# Mutations in a nanobody directed at a TetR-type protein

## Sequences and site

Target, an HTH tetR-type domain-containing protein from Actinomycetes: MTKLVDRPSERGDRRRADLVDAGLALLAESGWPAVTSRLVATRAGANVGLVHYHFGGMPRLRVEIARRATDLLIRPVVDELVGCPDTGAAVDLIRAAAGRPGDDRAARLTVEITAAAIREPEVGQVLREAFADARRRVADWLGDLRPHWTPARRAATATLLTAALDGLLLHRMLDPDLATDGAVATLAALLTAADD

Starting binder, a 121-residue nanobody (VHH): QVQLVESGGGLVQAGGSLRLSCAASGFTIDDDTVRWYRQAPGKEREWVAAILPFWNIAYYADSVKGRFTISRDNAKNTVYLQMNSLKPEDTAVYYCNVVKVLPYGGSDDYWGQGTQVTVSA

Folding the sequences together gives this model.
């Protein structure tokens, strides 16, 4: 928590967070058309003027909603992956992630944030930064796990793993019966491959 | 006040089952990673299982895989650890850990005080 000279209070910080969380809930339930200043304020138990007061309007609030969604969708998975002590634990996490059943809430947030990221530069930047951070963290973890791999190999493997997991999740959202064990085993071979 | 309370521990014979509960008060855990850890006497605390938010990805340590199941009931603000086919090696104090994802890259960790599980031969 950072204090500033012309300071929002802890209560003001809480109201800002409440508005973002209300917007996130509306986005997950009903998509971007439901994310309006009126509905966000109502959901948060706030007057409509607070959106303008805290964010200057809906454009900034949408960026902050996207940032929060991105934090919740990506960071917990990356945190668990880079916390894995060995490749076996990592493979188990990847298998669990790839095998998840279609979930309307997570799937809707993913679709809505991706669509906005393609169309709106500021949302796009939020998502690009989150992916870049994820790739960096995974590459660093691979460096710890495989100290003889080159930086280039760590980076390429991190890119492939993150992209493949995203792709598998997309295919499973559309085809819940898709068998993923073989694909995960193939990915796991990349983690266990001998040094160059 | 923010609290995590584990319950459901006890004495059980090998091959038996227990269900542990981790109930949160003072905050909701819907959007949080929840983990179970255990610590046997004279040993370091070890990770057992985790369940992630939104995706509900659940994964397990090798020593418990196939025997333990982690699950989340958001209506009760509670996470469970179903422990089947218990072995004497599972004897430990079991701890619940909640990782709350904060805005702008931060996180807070919360721990319960633990619940004892004892598995007799």
């Amino acid at each position: 928590m950072t204090k500033l000279v012309d300071r929002p209070s802890e209560r003001g910080d809480r109201r800002r967070a409440d508005l973002v969380d209300a917007g996130l809930a509306l986005l997950a339930e009903s998509g971007w058309p439901a994310v309006t200043s009126r509905l966000v304020a109502t959901r948060a138990g706030a007057n409509v003027g607070l959106v303008h007061y805290h964010f200057g309007g809906m454009p900034r609030l949408r960026v902050e909603i996207a940032r929060r969604a991105t934090d919740l969708l990506i960071r917990p998975v990356v945190d668990e992956l880079v916390g894995c002590p060995d490749t076996g634990a990592a493979v188990d996490l990847i298998r669990a992630a790839a095998g998840r059943p279609g979930d309307d809430r997570a799937a809707r947030l993913t679709v809505e944030i991706t669509a906005a990221a393609i169309r709106e530069p500021e949302v796009g930047q939020v998502l690009r930064e989150a992916f870049a951070d994820a790739r960096r963290r995974v590459a660093d973890w691979l460096g710890d796990l495989r100290p003889h791999w080159t930086p280039a190999r760590r980076a390429a493997t991190a890119t492939l793993l993150t992209a493949a997991l995203d792709g598998l999740l997309l295919h499973r959202m559309l085809d819940p019966d898709l068998a993923t064990d073989g694909a995960v085993a193939t990915l796991a071979a990349l983690l266990t491959a001998a040094d160059d | 006040q923010v609290q995590l309370v584990e319950s459901g521990g006890g004495l059980v014979q090998a091959g038996g089952s227990l269900r542990l509960s981790c109930a949160a008060s003072g905050f909701t855990i819907d959007d949080d990673t929840v983990r179970w850890y255990r610590q046997a006497p004279g040993k370091e605390r070890e990770w057992v299982a985790a369940i992630l938010p939104f995706w509900n990805i659940a994964y397990y340590a090798d020593s418990v895989k196939g025997r333990f199941t982690i699950s989340r009931d958001n209506a009760k603000n509670t996470v469970y650890l179903q422990m089947n086919s218990l072995k004497p090696e599972d004897t430990a104090v079991y701890y619940c850990n909640v990782v709350k994802v904060l805005p702008y890259g931060g996180s807070d960790d919360y721990w319960g005080q633990g619940t004892q599980v004892t598995v007799s031969a």

The starting binder rests its CDR2 loop on a largely hydrophobic surface that includes target L72, L73, P76, V77 and L109, while CDR1 forms salt bridges with target E80 and R105. Numbering is sequential along each chain and follows no antibody scheme. All structures and effects on binding are computed, and none has been tested experimentally. Each candidate is compared with the parent sequence, the best design at that point.

## L52->Y/Y59->S/G106->E

In CDR2, binder L52 lies against target P76, V77 and E80, and binder Y59 hydrogen-bonds to target E80 and touches L93. G106, in CDR3, grazes target R75. When these mutations are introduced, the predicted complex is much weaker. No reliable binding position emerges. Crowding at position 52 or loss of the ring at 59 could be responsible.

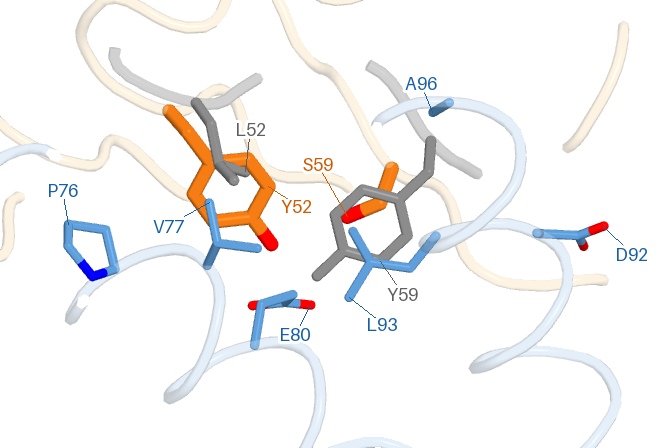
L52->Y/Y59->S near target P76, V77, E80 and L93, with old side chains gray, new ones orange and target residues blue. In every panel, a dashed line is a polar contact in that particular model; the text goes by what most predictions agree on, which may be fewer bonds.

## D31->M/R35->L/L52->Y/G105->S

In CDR1, binder D31 and R35 pair with target R105 and E80, respectively. Binder L52 covers target P76, and the binder's G105 backbone hydrogen-bonds to target R75. This combination greatly weakens predicted binding. The nanobody cannot be placed with certainty, perhaps because two charged side chains disappear as position 52 grows.

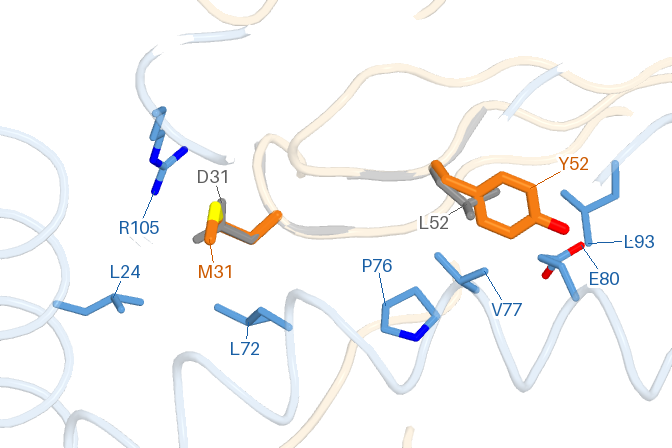
D31->M/L52->Y, superimposed on the parent pose, near target L72, P76, E80 and R105.

## R35->V/N56->Y/A58->V

Binder R35 pairs with target E80, while N56 and A58 in CDR2 only brush target D103 and A96, respectively. These mutations are expected to weaken the complex greatly. No dependable pose results, so the lost charge cannot be separated from the added bulk in CDR2.

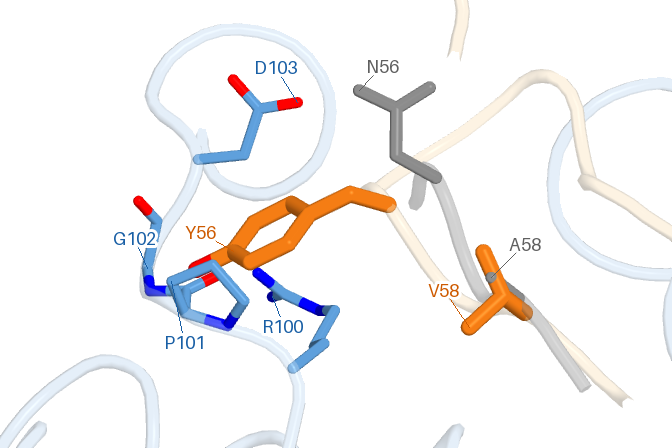
N56->Y/A58->V, superimposed on the parent pose, beside target R100, P101, G102 and D103.

## L52->N

Binder L52, which contacts target P76, V77 and E80, becomes a polar residue of similar size. With this mutation, the modeled complex is far weaker and has no well-defined arrangement. An amide probably suits the nonpolar proline and valine poorly, since their side chains offer it no hydrogen bonds.

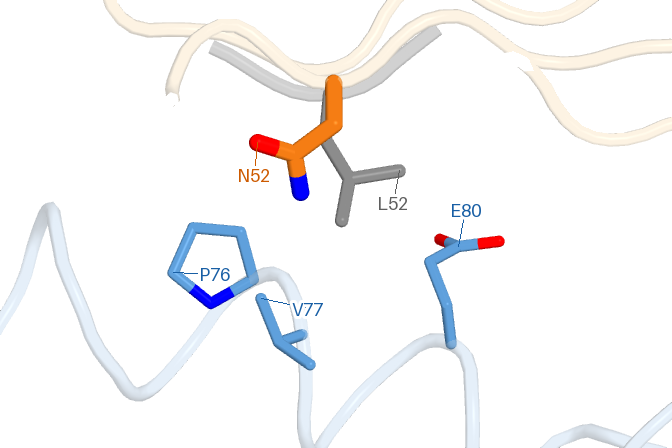
L52->N, superimposed on the parent pose, beside target P76, V77 and E80.

## F54->I

Binder F54, in CDR2, sits among target L72, L73, R105 and L109. Isoleucine here sharply weakens predicted binding and leaves the pose uncertain. Hydrophobicity alone appears insufficient, as a smaller, branched side chain may not fill the space that the flat ring occupies.

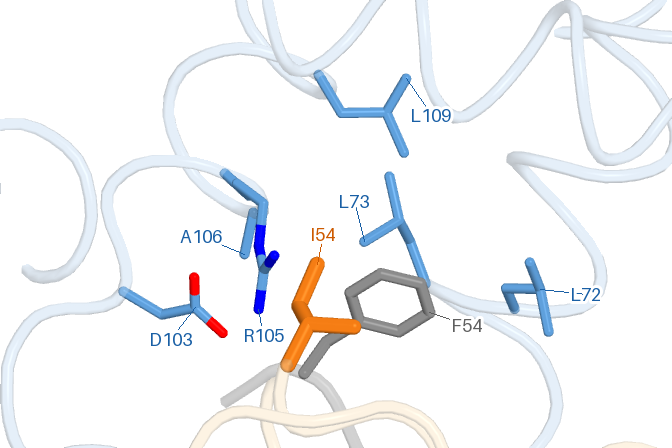
F54->I among target L72, L73, R105 and L109.

## D30->E/D31->Y/V101->I

Binder D30 has no persistent contact, while D31 touches target L72 and pairs with R105. Binder V101, in CDR3, touches target L72 and hydrogen-bonds through its backbone to target R68. The mutations are expected to strengthen the complex, and this candidate becomes the parent sequence.

Binder E30 takes over the salt bridge to target R105, and Y31 spreads across target D21, L24 and L72. Binder I101 keeps the backbone bond, while F54 trades target L73 and R105 for L24. Adding aromatic surface while retaining a charge pair plausibly helps, although no mutation is isolated.

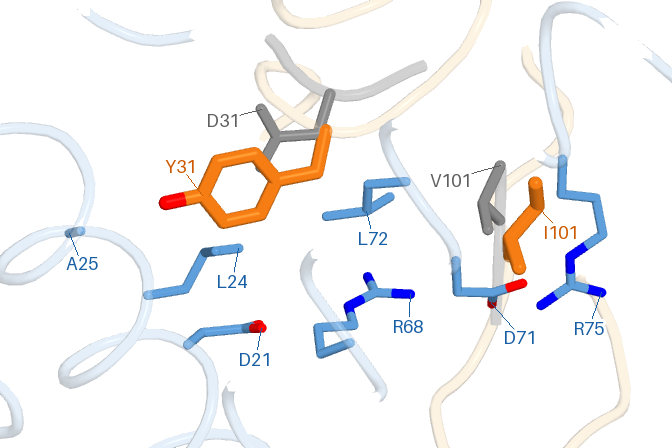
D31->Y/V101->I near target D21, L24, R68 and L72.

## P53->V/W55->R/Y59->F/D108->Y

Binder P53 touches target P76, and Y59 hydrogen-bonds to target E80. Binder W55 bonds to the target L73 backbone and contacts target L73, R100, A106 and L169. D108, in CDR3, has no lasting partner. When these mutations are introduced, the predicted complex is tighter, and all are carried forward.

The nanobody shifts. Its R55 bonds to the target A97 backbone and pairs with target D103, while its Y108 reaches target E10 and D13. Binder F59 still touches target E80, but V53 makes no regular contact and R35 loses its salt bridge. The new CDR2 and CDR3 contacts may together outweigh these losses.

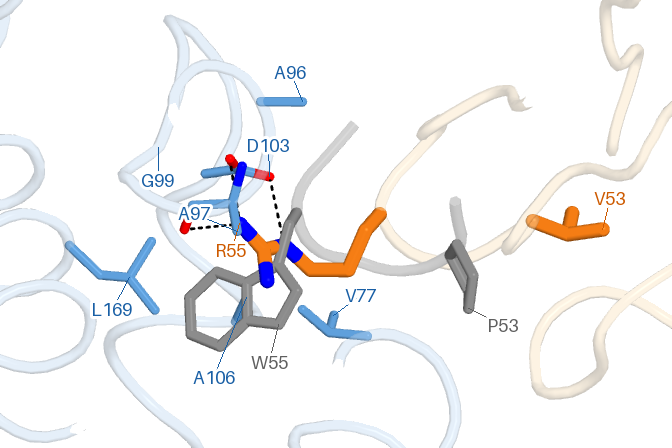
W55->R/P53->V near target V77, A97, D103 and A106.

## P103->A

Binder P103, in CDR3, nestles against target R16, A17, V20 and F55. Alanine here greatly weakens modeled binding. It merely skims target E64, and neighboring binder Y104 loses contact with target R60 and E64. Proline likely both fills this patch and holds the loop in shape.

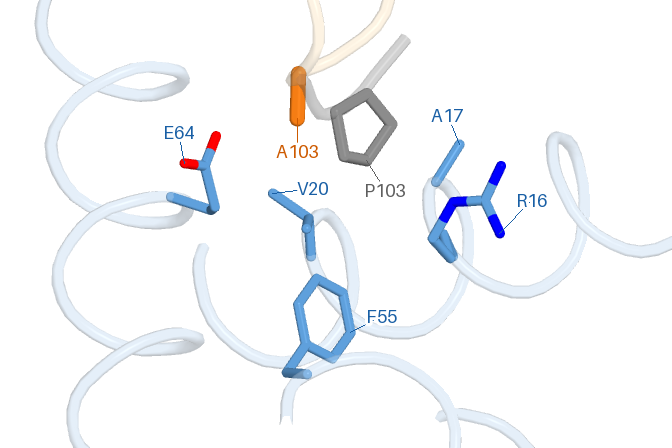
P103->A beside target R16, A17, V20, F55 and E64.

## L52->I/R55->W/F59->Y

Binder L52 touches target P76, R55 engages target A97, D103 and A106, and F59 rests on target E80. These CDR2 mutations are expected to weaken the complex severely. The candidate has no reliable pose, so contacts cannot show which mutation is responsible.

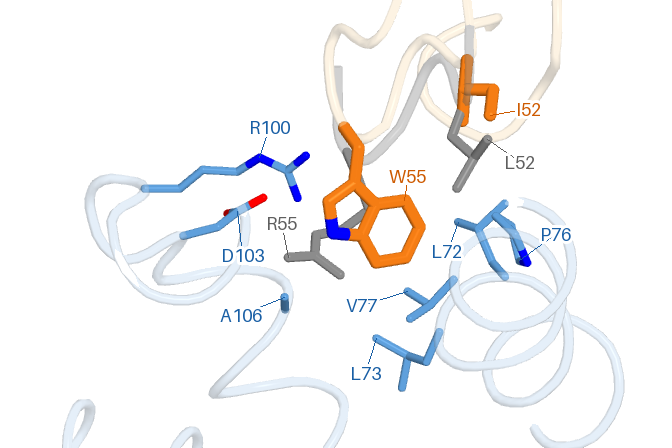
R55->W/L52->I near target L73, P76, D103 and A106.

## Y31->D/F54->D/R55->V/I101->Y

Binder Y31 covers target D21, L24 and A25, and F54 contacts target L72, R105, A106 and L109. Binder R55 pairs with target D103, and I101 grazes target R68. With these mutations, the predicted complex is much weaker, and its geometry is unresolved. Replacing rings with aspartates beside nonpolar surface is a likely cost, though the other mutations may contribute.

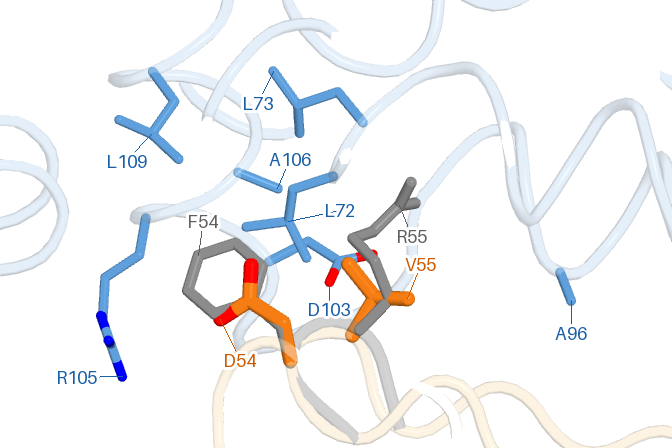
R55->V/F54->D, superimposed on the parent pose, near target L72, D103, R105 and L109.

## R55->W/L102->D/P103->A

Binder R55 pairs with target D103, L102 touches target D13, and P103 occupies the patch around target V20. This set greatly weakens computed binding.

In a shifted pose, binder W55 bonds to the target L72 backbone and contacts target L73, R100, A106 and L169. Binder D102 approaches the like-charged target D13, and A103 scarcely reaches target R16. Binder K100 loses its salt bridge to target D21. Removing the proline, already costly alone, could be explanation enough.

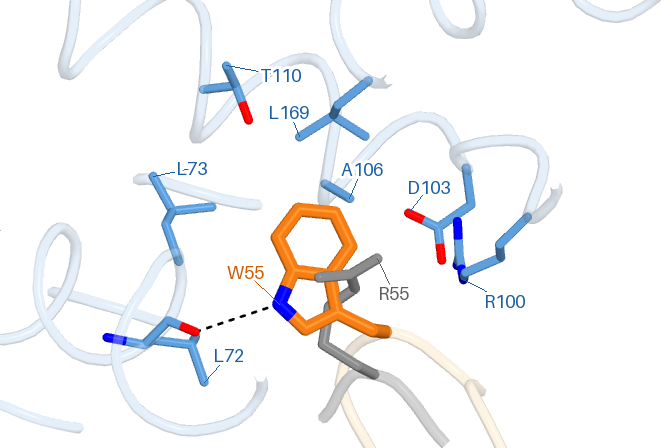
R55->W among target L72, L73, R100, A106 and L169.

## F59->Y

Binder F59 lies against target E80, and this mutation restores its original hydroxyl. It is expected to strengthen the complex, and the candidate becomes the parent sequence.

Binder Y59 touches target E80 without an evident hydrogen bond, and Y108 exchanges target E10 for R14. Binder R55 loses its salt bridge to target D103 and now bonds to the target L73 backbone. A more polar ring may suit the neighboring glutamate, but the contacts do not clearly explain the gain.

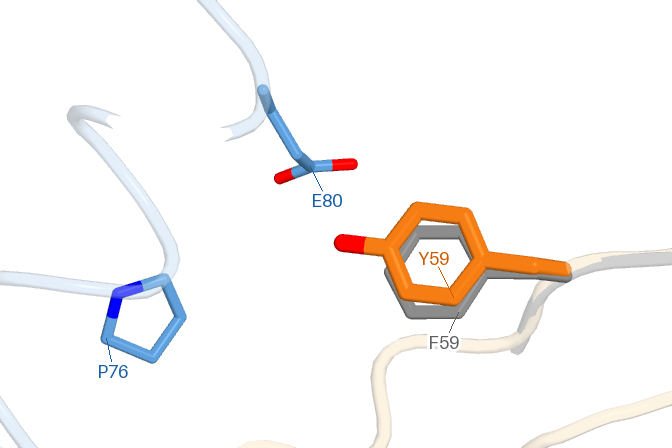
F59->Y beside target P76 and E80, with the previous binder superimposed on the new pose.

## R55->W/L102->D/Y104->G

Binder R55 contacts target L73 and A106, L102 touches target D13, and Y104 lies against target R16, F55 and E64. When these mutations are introduced, the modeled complex is far weaker.

The nanobody moves, with W55 bonding to the target L72 backbone and D102 pairing with target R7. Binder G104 holds no stable contact. Losing the ring and loosening CDR3 may contribute, but that effect is not isolated.

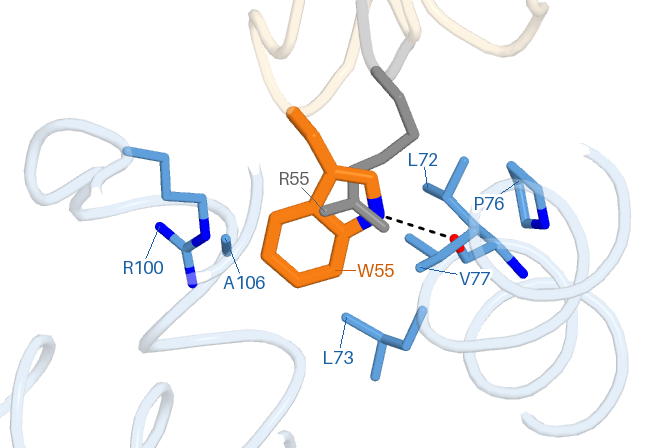
R55->W near target L72, L73, R100 and A106.

## F54->K/R55->H/I57->V/Y104->W

Binder F54 and R55 both adjoin target A106, I57 lightly touches target P76 and E80, and Y104 contacts target R16, F55 and E64. Together these mutations sharply weaken predicted binding, and no clear docking arrangement remains. A lysine among target leucines and next to target R105 is one plausible cause.

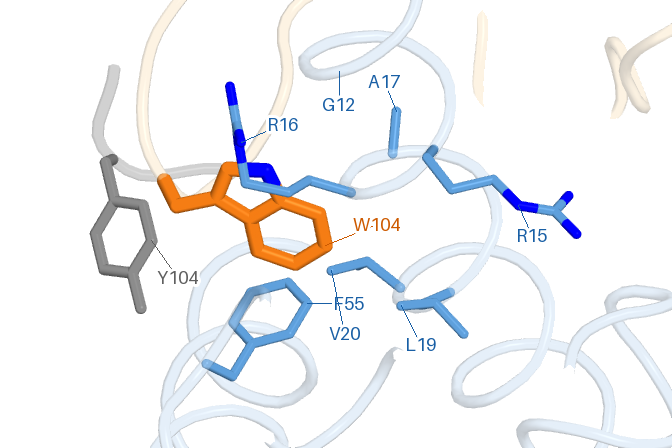
Y104->W, superimposed on the parent pose, near target R16, A17, V20 and F55.

## R55->W

Binder R55 hydrogen-bonds to the target L73 backbone and touches target A106. Restoring tryptophan alone is expected to weaken the complex greatly.

Binder W55 bonds to the target L72 backbone and contacts target L73, R100 and A106, and binder D32 and Y59 gain polar contacts. However, binder Y31 loses its bond to the target A25 backbone, and I101 leaves target R68. The rigid indole may disturb the wider fit, though these mixed changes do not readily explain so large an effect.

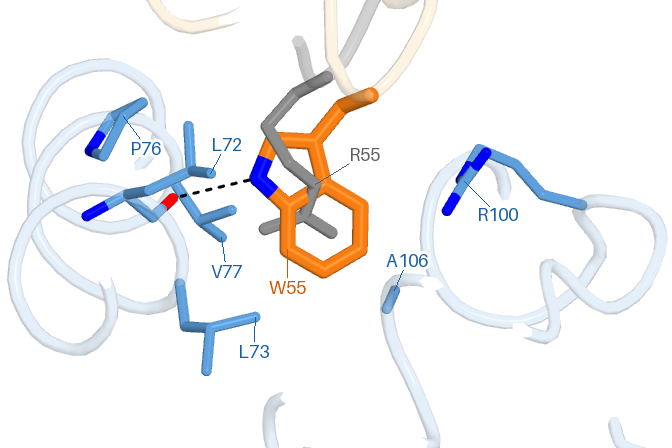
R55->W beside target L72, L73, P76, R100 and A106.

## L52->I/L102->D/P103->A

Binder L52 touches target P76, L102 touches target D13, and P103 contacts target R16, A17, V20 and F55. With these mutations, the predicted complex is much weaker.

The pose changes, although binder I52 stays on target P76. Binder D102 pairs with target R16 but sits near the negative target D13, while A103 moves to target E64. Loss of the proline is again a likely contributor.

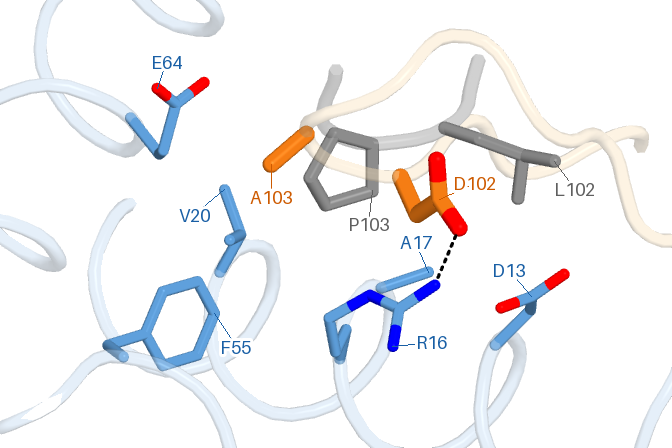
P103->A/L102->D near target D13, R16, V20, F55 and E64.

## G106->K

Binder G106, in CDR3, has no consistent target contact. Lysine here weakens predicted binding. It forms a salt bridge with target D13 but also approaches the positive target R16, and binder Y104 loses contact with target F55. Repulsion or reduced backbone freedom may outweigh the new charge pair.

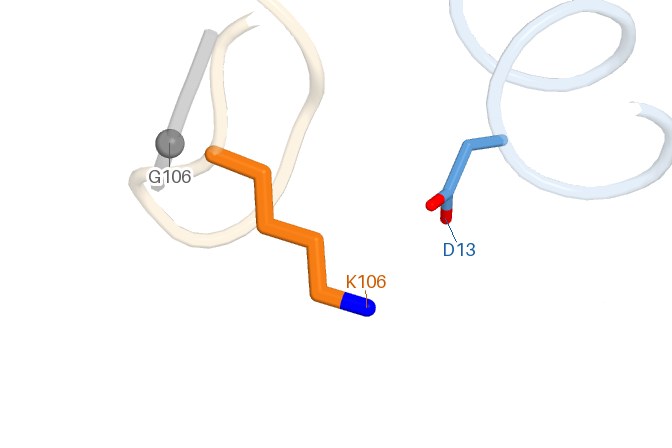
G106->K beside target D13.

## R55->K

Binder R55, which bonds to the target L73 backbone and touches target A106, is exchanged for another positive residue. This mutation is expected to weaken the complex greatly. The nanobody shifts, and K55 only brushes target L72, L73, V77 and A106. Charge alone seems insufficient, which points to the reach and hydrogen-bonding geometry of arginine.

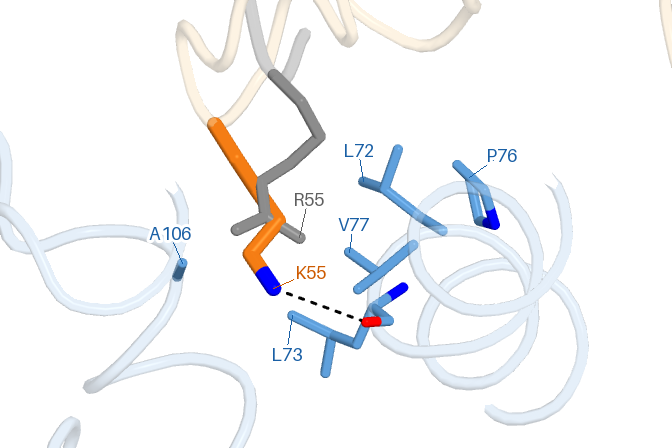
R55->K near target L72, L73, V77 and A106.

## The best design

The best design is the candidate produced by F59->Y alone: QVQLVESGGGLVQAGGSLRLSCAASGFTIEYDTVRWYRQAPGKEREWVAAILVFRNIAYYADSVKGRFTISRDNAKNTVYLQMNSLKPEDTAVYYCNVVKILPYGGSYDYWGQGTQVTVSA

It differs from the start by D30->E/D31->Y/P53->V/W55->R/V101->I/D108->Y, with position 59 back at tyrosine. Its predicted binding is far stronger than that of the starting nanobody, and its interface is modeled with confidence.

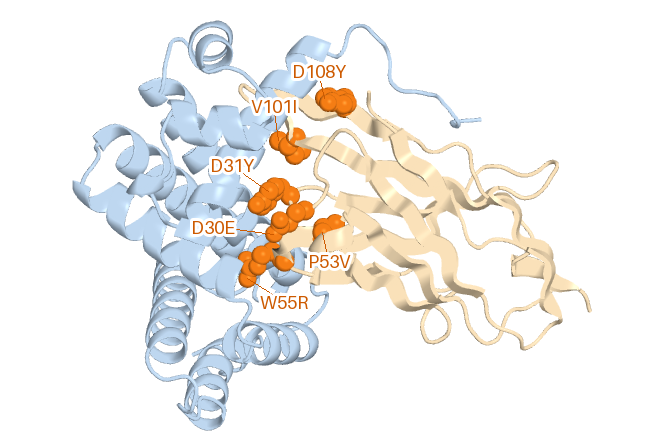
The whole final complex, with the target pale blue, the binder pale orange and side chains that differ from the start as orange spheres.

## What this target wants from a binder

In CDR2, the predictions favor an aromatic F54 against target L72, R105, A106 and L109, and leucine at 52 over target P76. In the final pose, position 55 does best with arginine bonded to the target backbone, and tyrosine outperforms phenylalanine at 59 beside target E80.

In CDR3, they favor proline at 103 against target R16, A17, V20 and F55. Binder Y104 lies alongside, K100 pairs with target D21, and Y108 touches target R14. In CDR1, the favored arrangement has an acidic E30 paired with target R105 and an aromatic Y31 across target D21, L24, A25 and L72. Of these CDR1 and CDR3 residues, only P103 is examined alone, so the others' contributions are less certain.

The predictions argue against asparagine at binder position 52, isoleucine at 54, alanine at 103, lysine at 106 and, in the final pose, tryptophan or lysine at 55. Aspartate at 102 is suspect near target D13, but appears only in combinations. Salt bridges alone are a poor guide, since some vanish in improved candidates and others appear in poorer ones. Overall, the models favor side chains whose shape keeps all three loops seated together.